Biochemist: The target is a carrier domain-containing protein, with this sequence: MSTLSNAANDPIRDYIVQEFLAGEDAEDLTDDFDLIESTVVNSLGLVRLISWISDTYGIPVDDIPLEPAAYRTLADIRDFVGRAAPAVA

The starting nanobody, numbered sequentially along its chain, is: QVQLQESGGGLVQPGGSLRLSCAASGDGFEELVMGWYRQAPGHQRELVAVKDSGPEAWYTESVKGRFTISRDNARKMVYLQMNSLKPEDTAVYYCNALEEIYEGGPYTFKMYWGQGTQVTVSS

A model of the two together, with the target as the first chain:
Amino acid sequence: MSTLSNAANDPIRDYIVQEFLAGEDAEDLTDDFDLIESTVVNSLGLVRLISWISDTYGIPVDDIPLEPAAYRTLADIRDFVGRAAPAVA
Amino acid sequence: QVQLQESGGGLVQPGGSLRLSCAASGDGFEELVMGWYRQAPGHQRELVAVKDSGPEAWYTESVKGRFTISRDNARKMVYLQMNSLKPEDTAVYYCNALEEIYEGGPYTFKMYWGQGTQVTVSS
């Protein structure tokens, strides 16, 4: 059975899969999976992720949080982006 | 505390080369993730290249094959070699460092920025 998450637009998950998991969609990459403790996103990866969020959602890099809790899981990243992204028409 | 100072910017014709340098001060240089950002007029600052002390480096797609980031831990220097420059590379280039802080409290990050060096690619 195909998963609904694989059929839906999920740009943050897609970016993590493509850039940090070599394009391999892992079934255990759930919304609660700890990206930092697992080292899927390491220190260099964190800089890349911050930059990608800034570029993709129009959030100036100076306004992006510098605490690990903002980036720990897919759910955390979506929550931060949803609050911080500028309103668009 | 980390302080960063860029140099090496200037005016160059399309197809030319420049080498940017960034001198870092402070302890723990080897623990820092070093990078270069740029900001063109009317745009927000964007990541160009990033490197830790290991062999890995990352480059934004528009500069792959043309730019090379390197570092000299003994001299606390990071460099950006820019070849085959194009007018769209025109920007202020900023040196950046990310510090991970584990001691004495909650795990957190700190970013440090240089003052920037102008690169202009124009005929």

Structural biologist: All structures and outcomes here are computed predictions, untested by experiment.

Biochemist: What does p.Val33Ile/p.Glu56Arg do in the binder?

Structural biologist: Val33 in CDR1 rests against the target's Ser43 and Val47, while Glu56 in CDR2 grazes its Leu44. Computed binding goes down, so the starting design remains our reference, the design each mutant is built on and compared with. Ile33 loses Val47, Arg56 only brushes target Asn42 and Leu44, and binder Gln44 drops a hydrogen bond to target Ser54. Either substitution could be responsible.

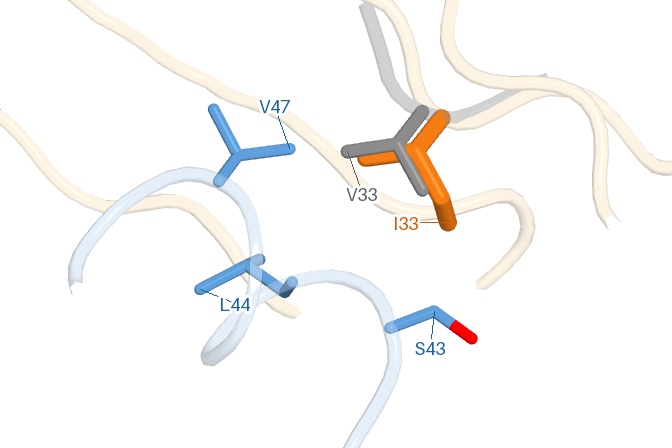
The binder's p.Val33Ile is shown with the old side chain gray, the new one orange, and target Ser43, Leu44 and Val47 blue. Here and below, any dashes link polar atoms that lie close in one sampled model; the discussion ignores those that don't recur across predictions.

Biochemist: And p.Phe109Tyr/p.Lys110Ser, in CDR3?

Structural biologist: Phe109 contacts target Leu46, Leu66, Glu67 and Pro68 and makes a backbone hydrogen bond with Leu66, which Lys110 skims. Predicted binding is essentially unchanged, so neither is kept. Ser110 still skims Leu66; Tyr109 loses that bond and Glu67, but its hydrophobic contacts may suffice.

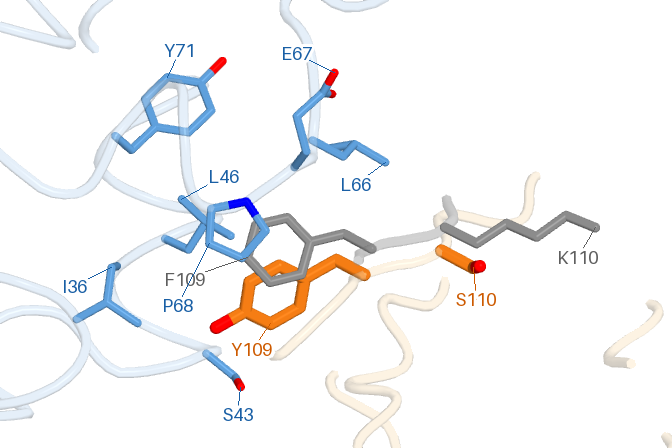
Here p.Phe109Tyr/p.Lys110Ser appears with target Leu46, Leu66 and Pro68.

Biochemist: What about p.Thr108Ser?

Structural biologist: Thr108 in CDR3 hydrogen-bonds to the backbone of target Leu66. Computed binding holds level. Serine merely grazes target Pro68, suggesting that bond is dispensable.

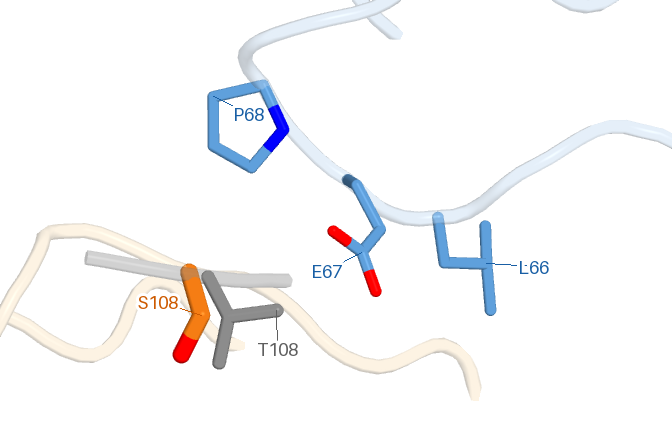
Target Leu66, Glu67 and Pro68 accompany p.Thr108Ser.

Biochemist: How does p.Glu100Pro fare?

Structural biologist: Glu100 in CDR3 hydrogen-bonds to target Ser43. The modelled interface deteriorates. Proline loses the bond and may distort the loop, since binder Tyr107 also leaves target Pro68.

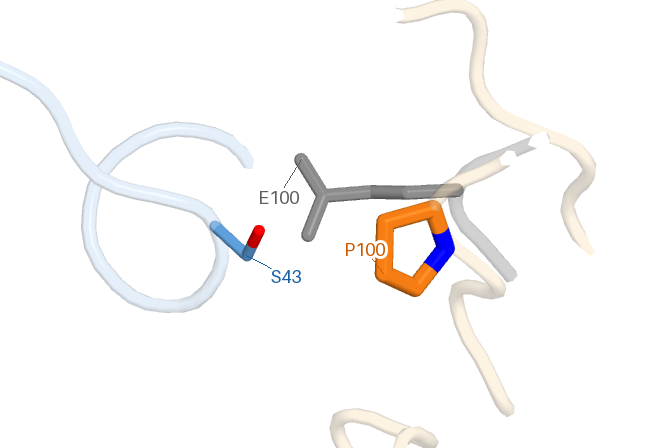
This view shows p.Glu100Pro beside target Ser43.

Biochemist: And p.Val50Ile/p.Lys51Arg, in CDR2?

Structural biologist: Val50 sits against target Leu44 and Val47; Lys51 brushes Leu44. The mutant is predicted to weaken binding. Arg51 stays peripheral, while Ile50 additionally reaches target Arg48, possibly crowding the helix.

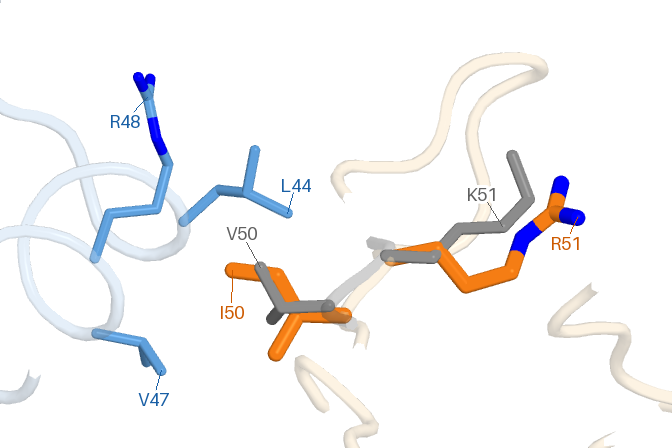
Target Leu44, Val47 and Arg48 are drawn with p.Val50Ile/p.Lys51Arg.

Biochemist: What happens with p.Tyr107Leu?

Structural biologist: Tyr107 in CDR3 leans on target Pro68. Predicted binding stays about the same. Leucine preserves that contact, so an aromatic ring seems unnecessary.

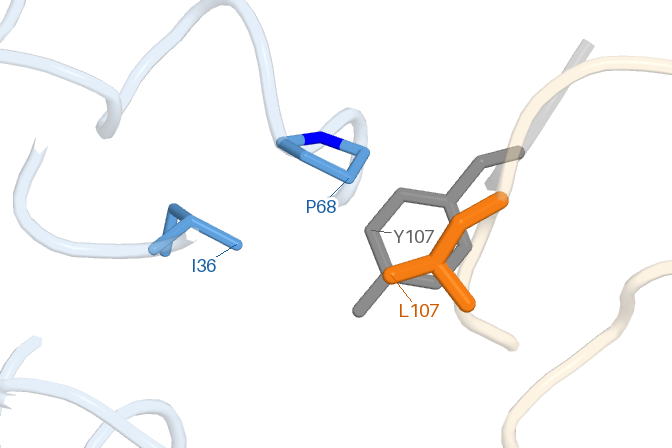
Here p.Tyr107Leu appears with target Ile36 and Pro68.

Biochemist: And p.Asp52Met/p.Thr108Trp?

Structural biologist: Asp52 in CDR2 hardly reaches target Leu44, and Thr108 bonds to target Leu66. This pair is expected to reduce affinity. Met52 and binder Glu56 settle against Leu44, while Trp108 trades the bond for contact with target Glu67. The contacts don't clearly explain the decline.

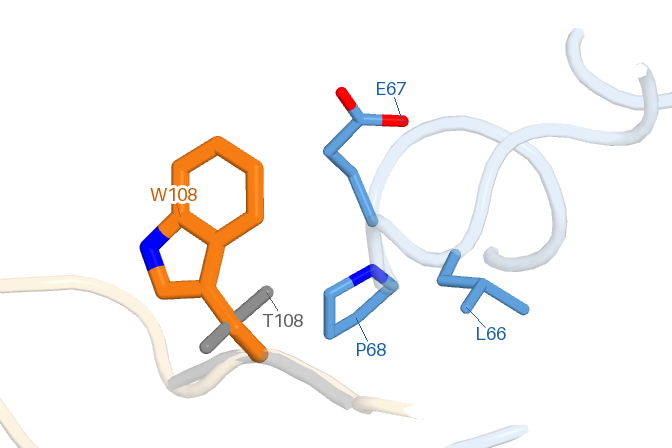
Target Leu66, Glu67 and Pro68 accompany p.Thr108Trp.

Biochemist: What of p.Lys51Arg/p.Glu56Asp?

Structural biologist: Both original residues skim target Leu44. Computed binding hardly moves. Arg51 still skims it, and Asp56 has no stable partner. Since arginine seems tolerated, Ile50 is the likelier cause of the earlier decline.

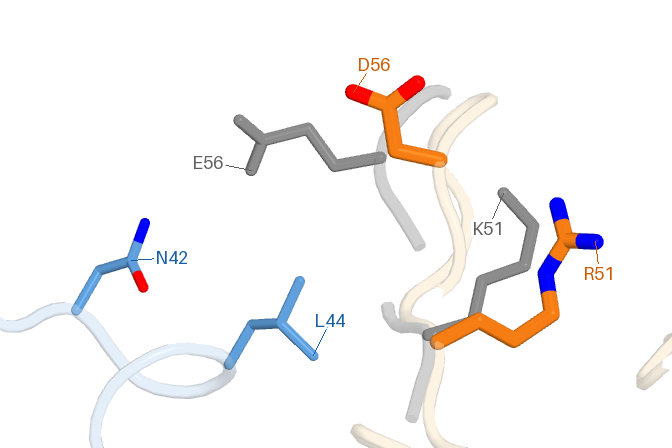
This view shows p.Lys51Arg/p.Glu56Asp with target Asn42 and Leu44.

Biochemist: How about p.Asp52Glu/p.Tyr107Ala?

Structural biologist: Asp52 brushes target Leu44, and Tyr107 covers target Pro68. Computed binding goes down. Glu52 now lies against Leu44, but Ala107 scarcely reaches Pro68. Alanine may be too small where leucine suffices, though Glu52 could contribute.

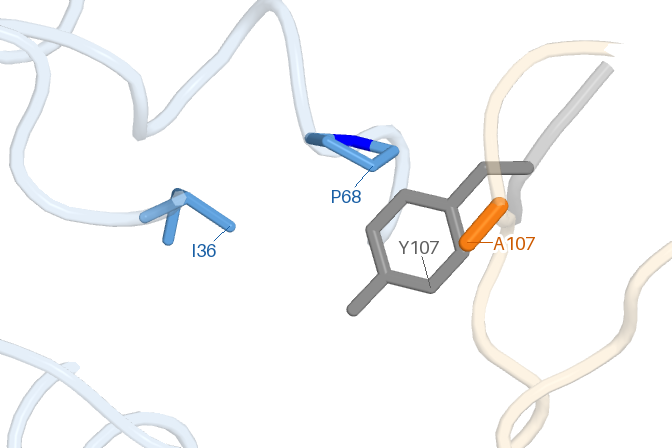
Here p.Tyr107Ala appears with target Ile36 and Pro68.

Biochemist: And p.Trp58Val/p.Tyr107Leu?

Structural biologist: Trp58 in CDR2 lies against target Arg48, and Tyr107 against target Pro68. The modelled interface deteriorates sharply. Val58 still meets Arg48, but the binder shifts: Leu107 moves to target Ile36, Phe109 loses its packing against target Leu66, and framework Arg45 forms a salt bridge with target Asp62. Because Leu107 alone is tolerated, losing tryptophan's broad ring is the likelier cause.

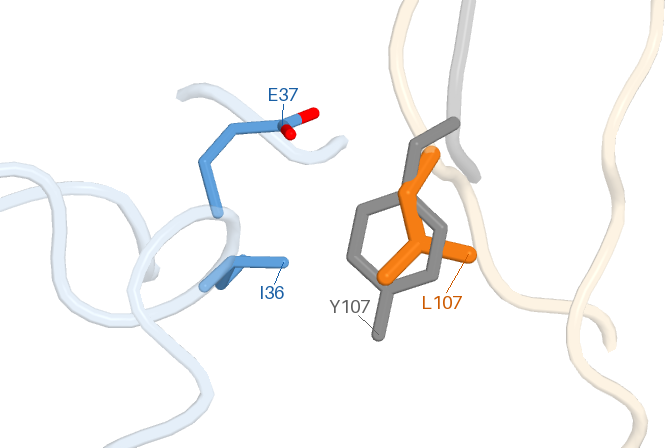
Target Ile36 and Glu37 are drawn with p.Tyr107Leu, the old binder superimposed on the new pose.

Biochemist: What does p.Glu56Asp do alone?

Structural biologist: Glu56 only grazes target Leu44. Predicted binding is effectively unchanged, and the starting design is still the reference. Aspartate grazes the same residue, so presumably little is at stake.

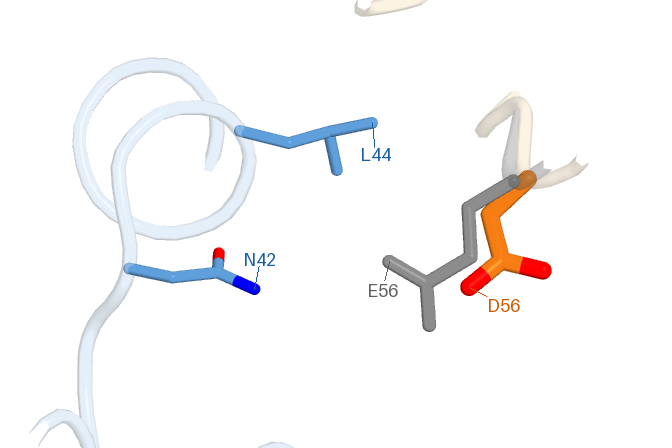
Target Asn42 and Leu44 are drawn beside p.Glu56Asp.

Biochemist: And p.Ala57Ile/p.Tyr102Arg?

Structural biologist: Neither Ala57 in CDR2 nor Tyr102 in CDR3 touches the target consistently. The modelled interface improves, and this mutant becomes the reference. Ile57 just brushes target Leu44, and Arg102 has no stable partner. Elsewhere, binder Glu56 gains a hydrogen bond to target Asn42, while binder Val33 and Leu98 settle against target Leu44 and Ser43, respectively. The benefit may therefore be indirect, and neither substitution can be credited alone.

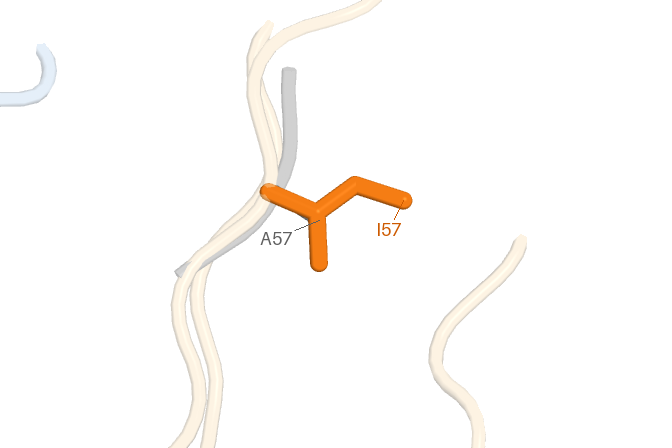
This view shows p.Ala57Ile, with no target residue near enough to draw.

Biochemist: How does p.Asp52Ile/p.Leu98Val fare?

Structural biologist: Asp52 skims target Leu44, while Leu98 in CDR3 contacts target Ser43 and Val47. Predicted binding is greatly reduced. Ile52 rests on Leu44, but Val98 keeps only Val47. The shorter side chain may leave a gap against the helix, although extra bulk at position 52 could also hurt.

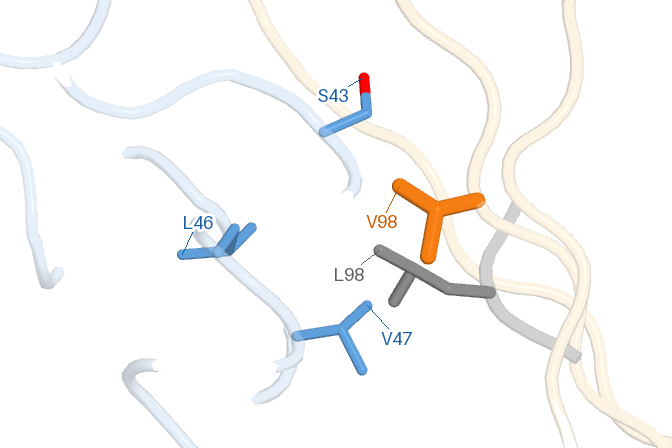
Target Ser43, Leu46 and Val47 accompany p.Leu98Val.

Biochemist: What about p.Asp52Gly/p.Ile57Val?

Structural biologist: Both existing residues make glancing contact with target Leu44. Computed binding stays about level, so the reference stands. Gly52 remains marginal, Val57 has no lasting contact, and binder Glu56 loses its bond to target Asn42. Apparently neither that bond nor the Asp52 side chain is essential.

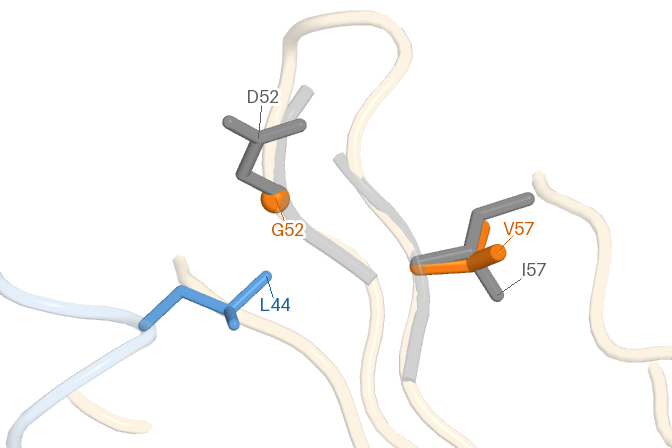
Here p.Asp52Gly/p.Ile57Val appears with target Leu44.

Biochemist: And p.Val50Ile by itself?

Structural biologist: Val50 nestles against target Leu44 and Val47. The substitution is predicted to weaken binding substantially. Isoleucine keeps both and again adds target Arg48, while binder Glu56 loses its bond to target Asn42. Valine seems to fill this space already, so even one extra carbon may disturb the fit.

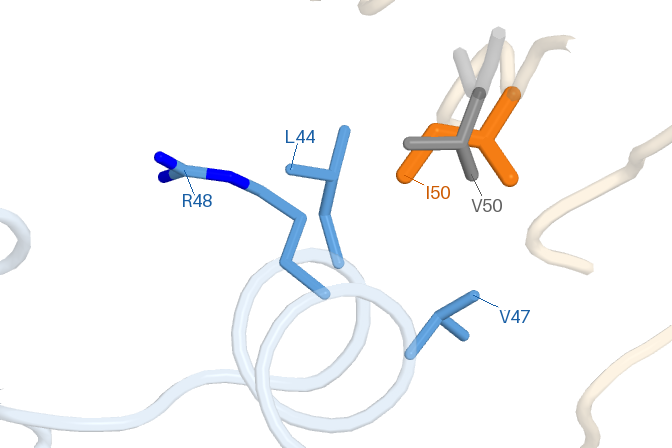
Target Leu44, Val47 and Arg48 are drawn with p.Val50Ile.

Biochemist: What happens with p.Val33Phe?

Structural biologist: In this reference, Val33 touches target Ser43 and Leu44. Computed binding goes down. Phe33 retains both, and binder Phe109 gains a backbone bond with target Leu66, but binder Leu98 loses Ser43. The ring may crowd its neighbours, which would also fit the decline in the mutant carrying Ile33.

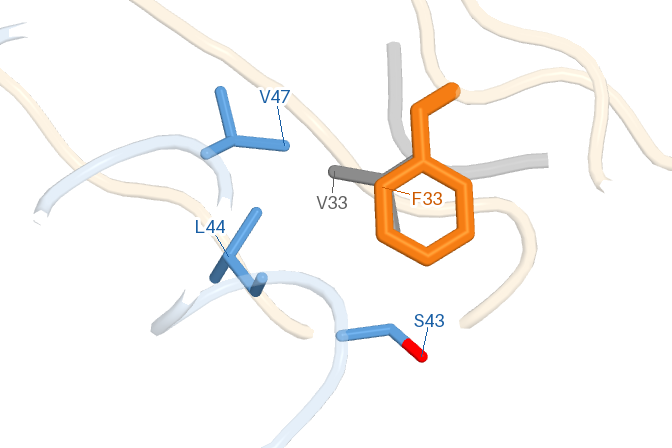
This view shows p.Val33Phe with target Ser43, Leu44 and Val47.

Biochemist: And p.Thr108Arg/p.Phe109Leu?

Structural biologist: Thr108 now only skims target Leu66, Glu67 and Pro68, while Phe109 rests on target Leu46, Leu66 and Pro68. Predicted binding is about the same, and neither is kept. Arg108 stays peripheral. Leu109 holds all three contacts and makes a backbone hydrogen bond with Leu66, suggesting an aliphatic side chain can serve this hydrophobic patch.

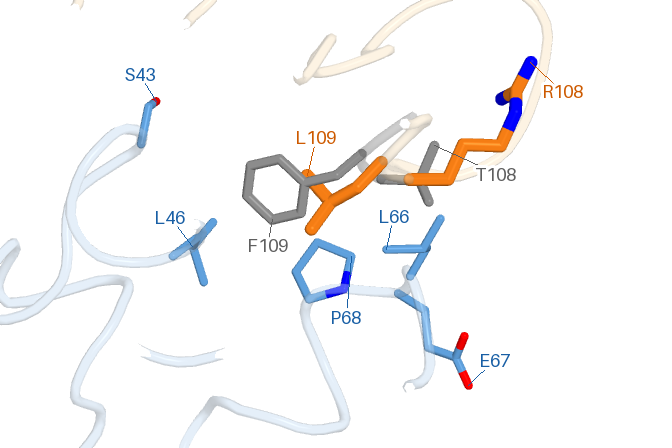
Target Leu46, Leu66, Glu67 and Pro68 accompany p.Thr108Arg/p.Phe109Leu.

Biochemist: How about p.Leu98Phe?

Structural biologist: Leu98 lies against target Ser43 and Val47. The substitution is expected to enhance affinity, and it joins the reference. Phe98 keeps both contacts and adds target Leu46, which binder Glu100 now meets too. Binder Val33 and Arg45 also pick up target Val47 and Val61, respectively. The larger, flat ring probably covers the helix's hydrophobic face more completely.

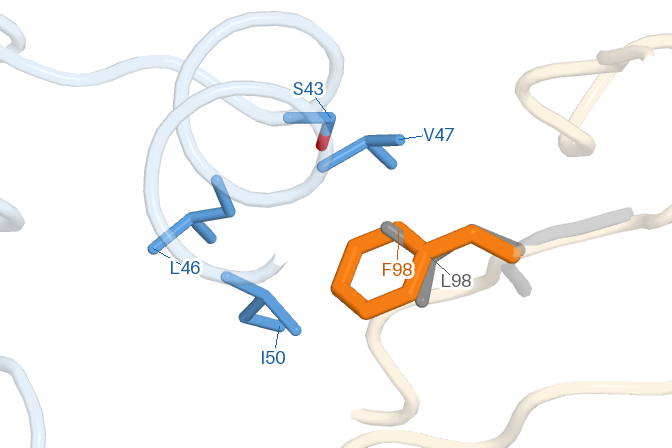
Here p.Leu98Phe appears with target Ser43, Leu46, Val47 and Ile50.

Biochemist: And p.Phe98Val/p.Phe109Ile?

Structural biologist: Phe98 covers target Ser43, Leu46 and Val47. Phe109 contacts target Leu46, Leu66, Glu67, Pro68 and Tyr71, with a backbone bond to Leu66. Computed binding goes down steeply, so the reference stands. Val98 retains only Val47, and Ile109 only Leu46, Leu66 and the bond. A salt bridge between binder Arg102 and target Glu37 also disappears. Both smaller side chains probably leave hydrophobic surface uncovered, though their shares can't be separated.

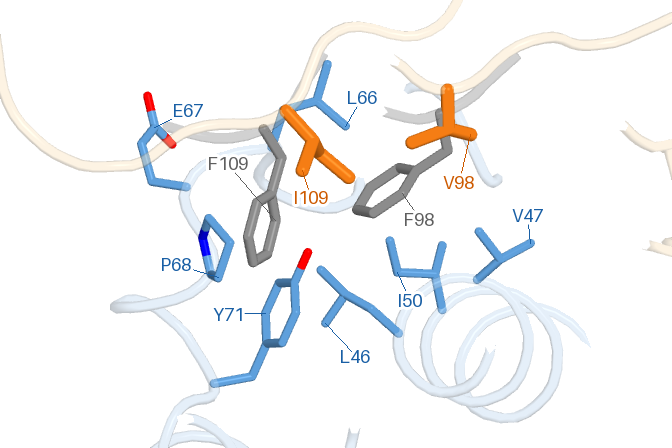
Target Leu46, Val47, Leu66, Pro68 and Tyr71 are drawn with p.Phe98Val/p.Phe109Ile.

Biochemist: Which design comes out best overall?

Structural biologist: The one carrying p.Ala57Ile/p.Leu98Phe/p.Tyr102Arg. Its interface is confidently modelled, and predicted binding is greatly improved over the start. Its sequence is: QVQLQESGGGLVQPGGSLRLSCAASGDGFEELVMGWYRQAPGHQRELVAVKDSGPEIWYTESVKGRFTISRDNARKMVYLQMNSLKPEDTAVYYCNAFEEIREGGPYTFKMYWGQGTQVTVSS

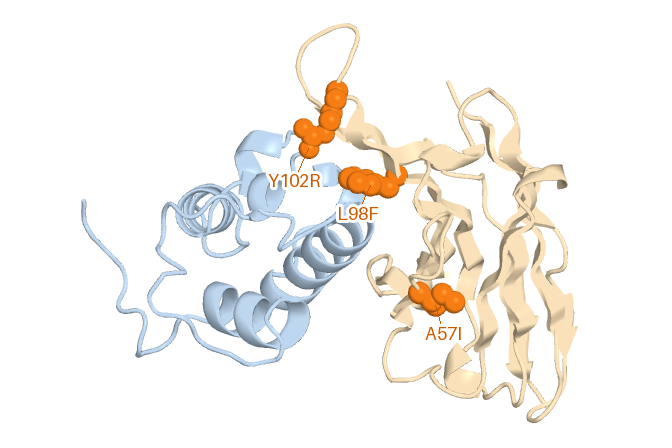
The whole final complex shows the target pale blue and the binder pale orange, with side chains that differ from the start as orange spheres.

Biochemist: So what does this target want from a binder?

Structural biologist: The predictions favor closely fitted hydrophobic cover over target Leu44, Leu46 and Val47, extending to Leu66 and Pro68. On the binder, that means phenylalanine at 98, compact valines at 33 and 50, and probably tryptophan at 58 against target Arg48. Positions 107 and 109 suit sizeable hydrophobic side chains, aromatic or leucine. Glu100 supplies a hydrogen bond to target Ser43, and Ile57 and Arg102 are favored as a pair. Binder Gln44, Arg45, Leu47, Met111 and Trp113 also make contacts, but no mutant probes them.

The predictions argue against enlarging 33 or 50 and against proline at 100. Less certainly, because these substitutions come paired with others, they disfavor bulkier residues at 52, valine at 58 or 98, and alanine at 107.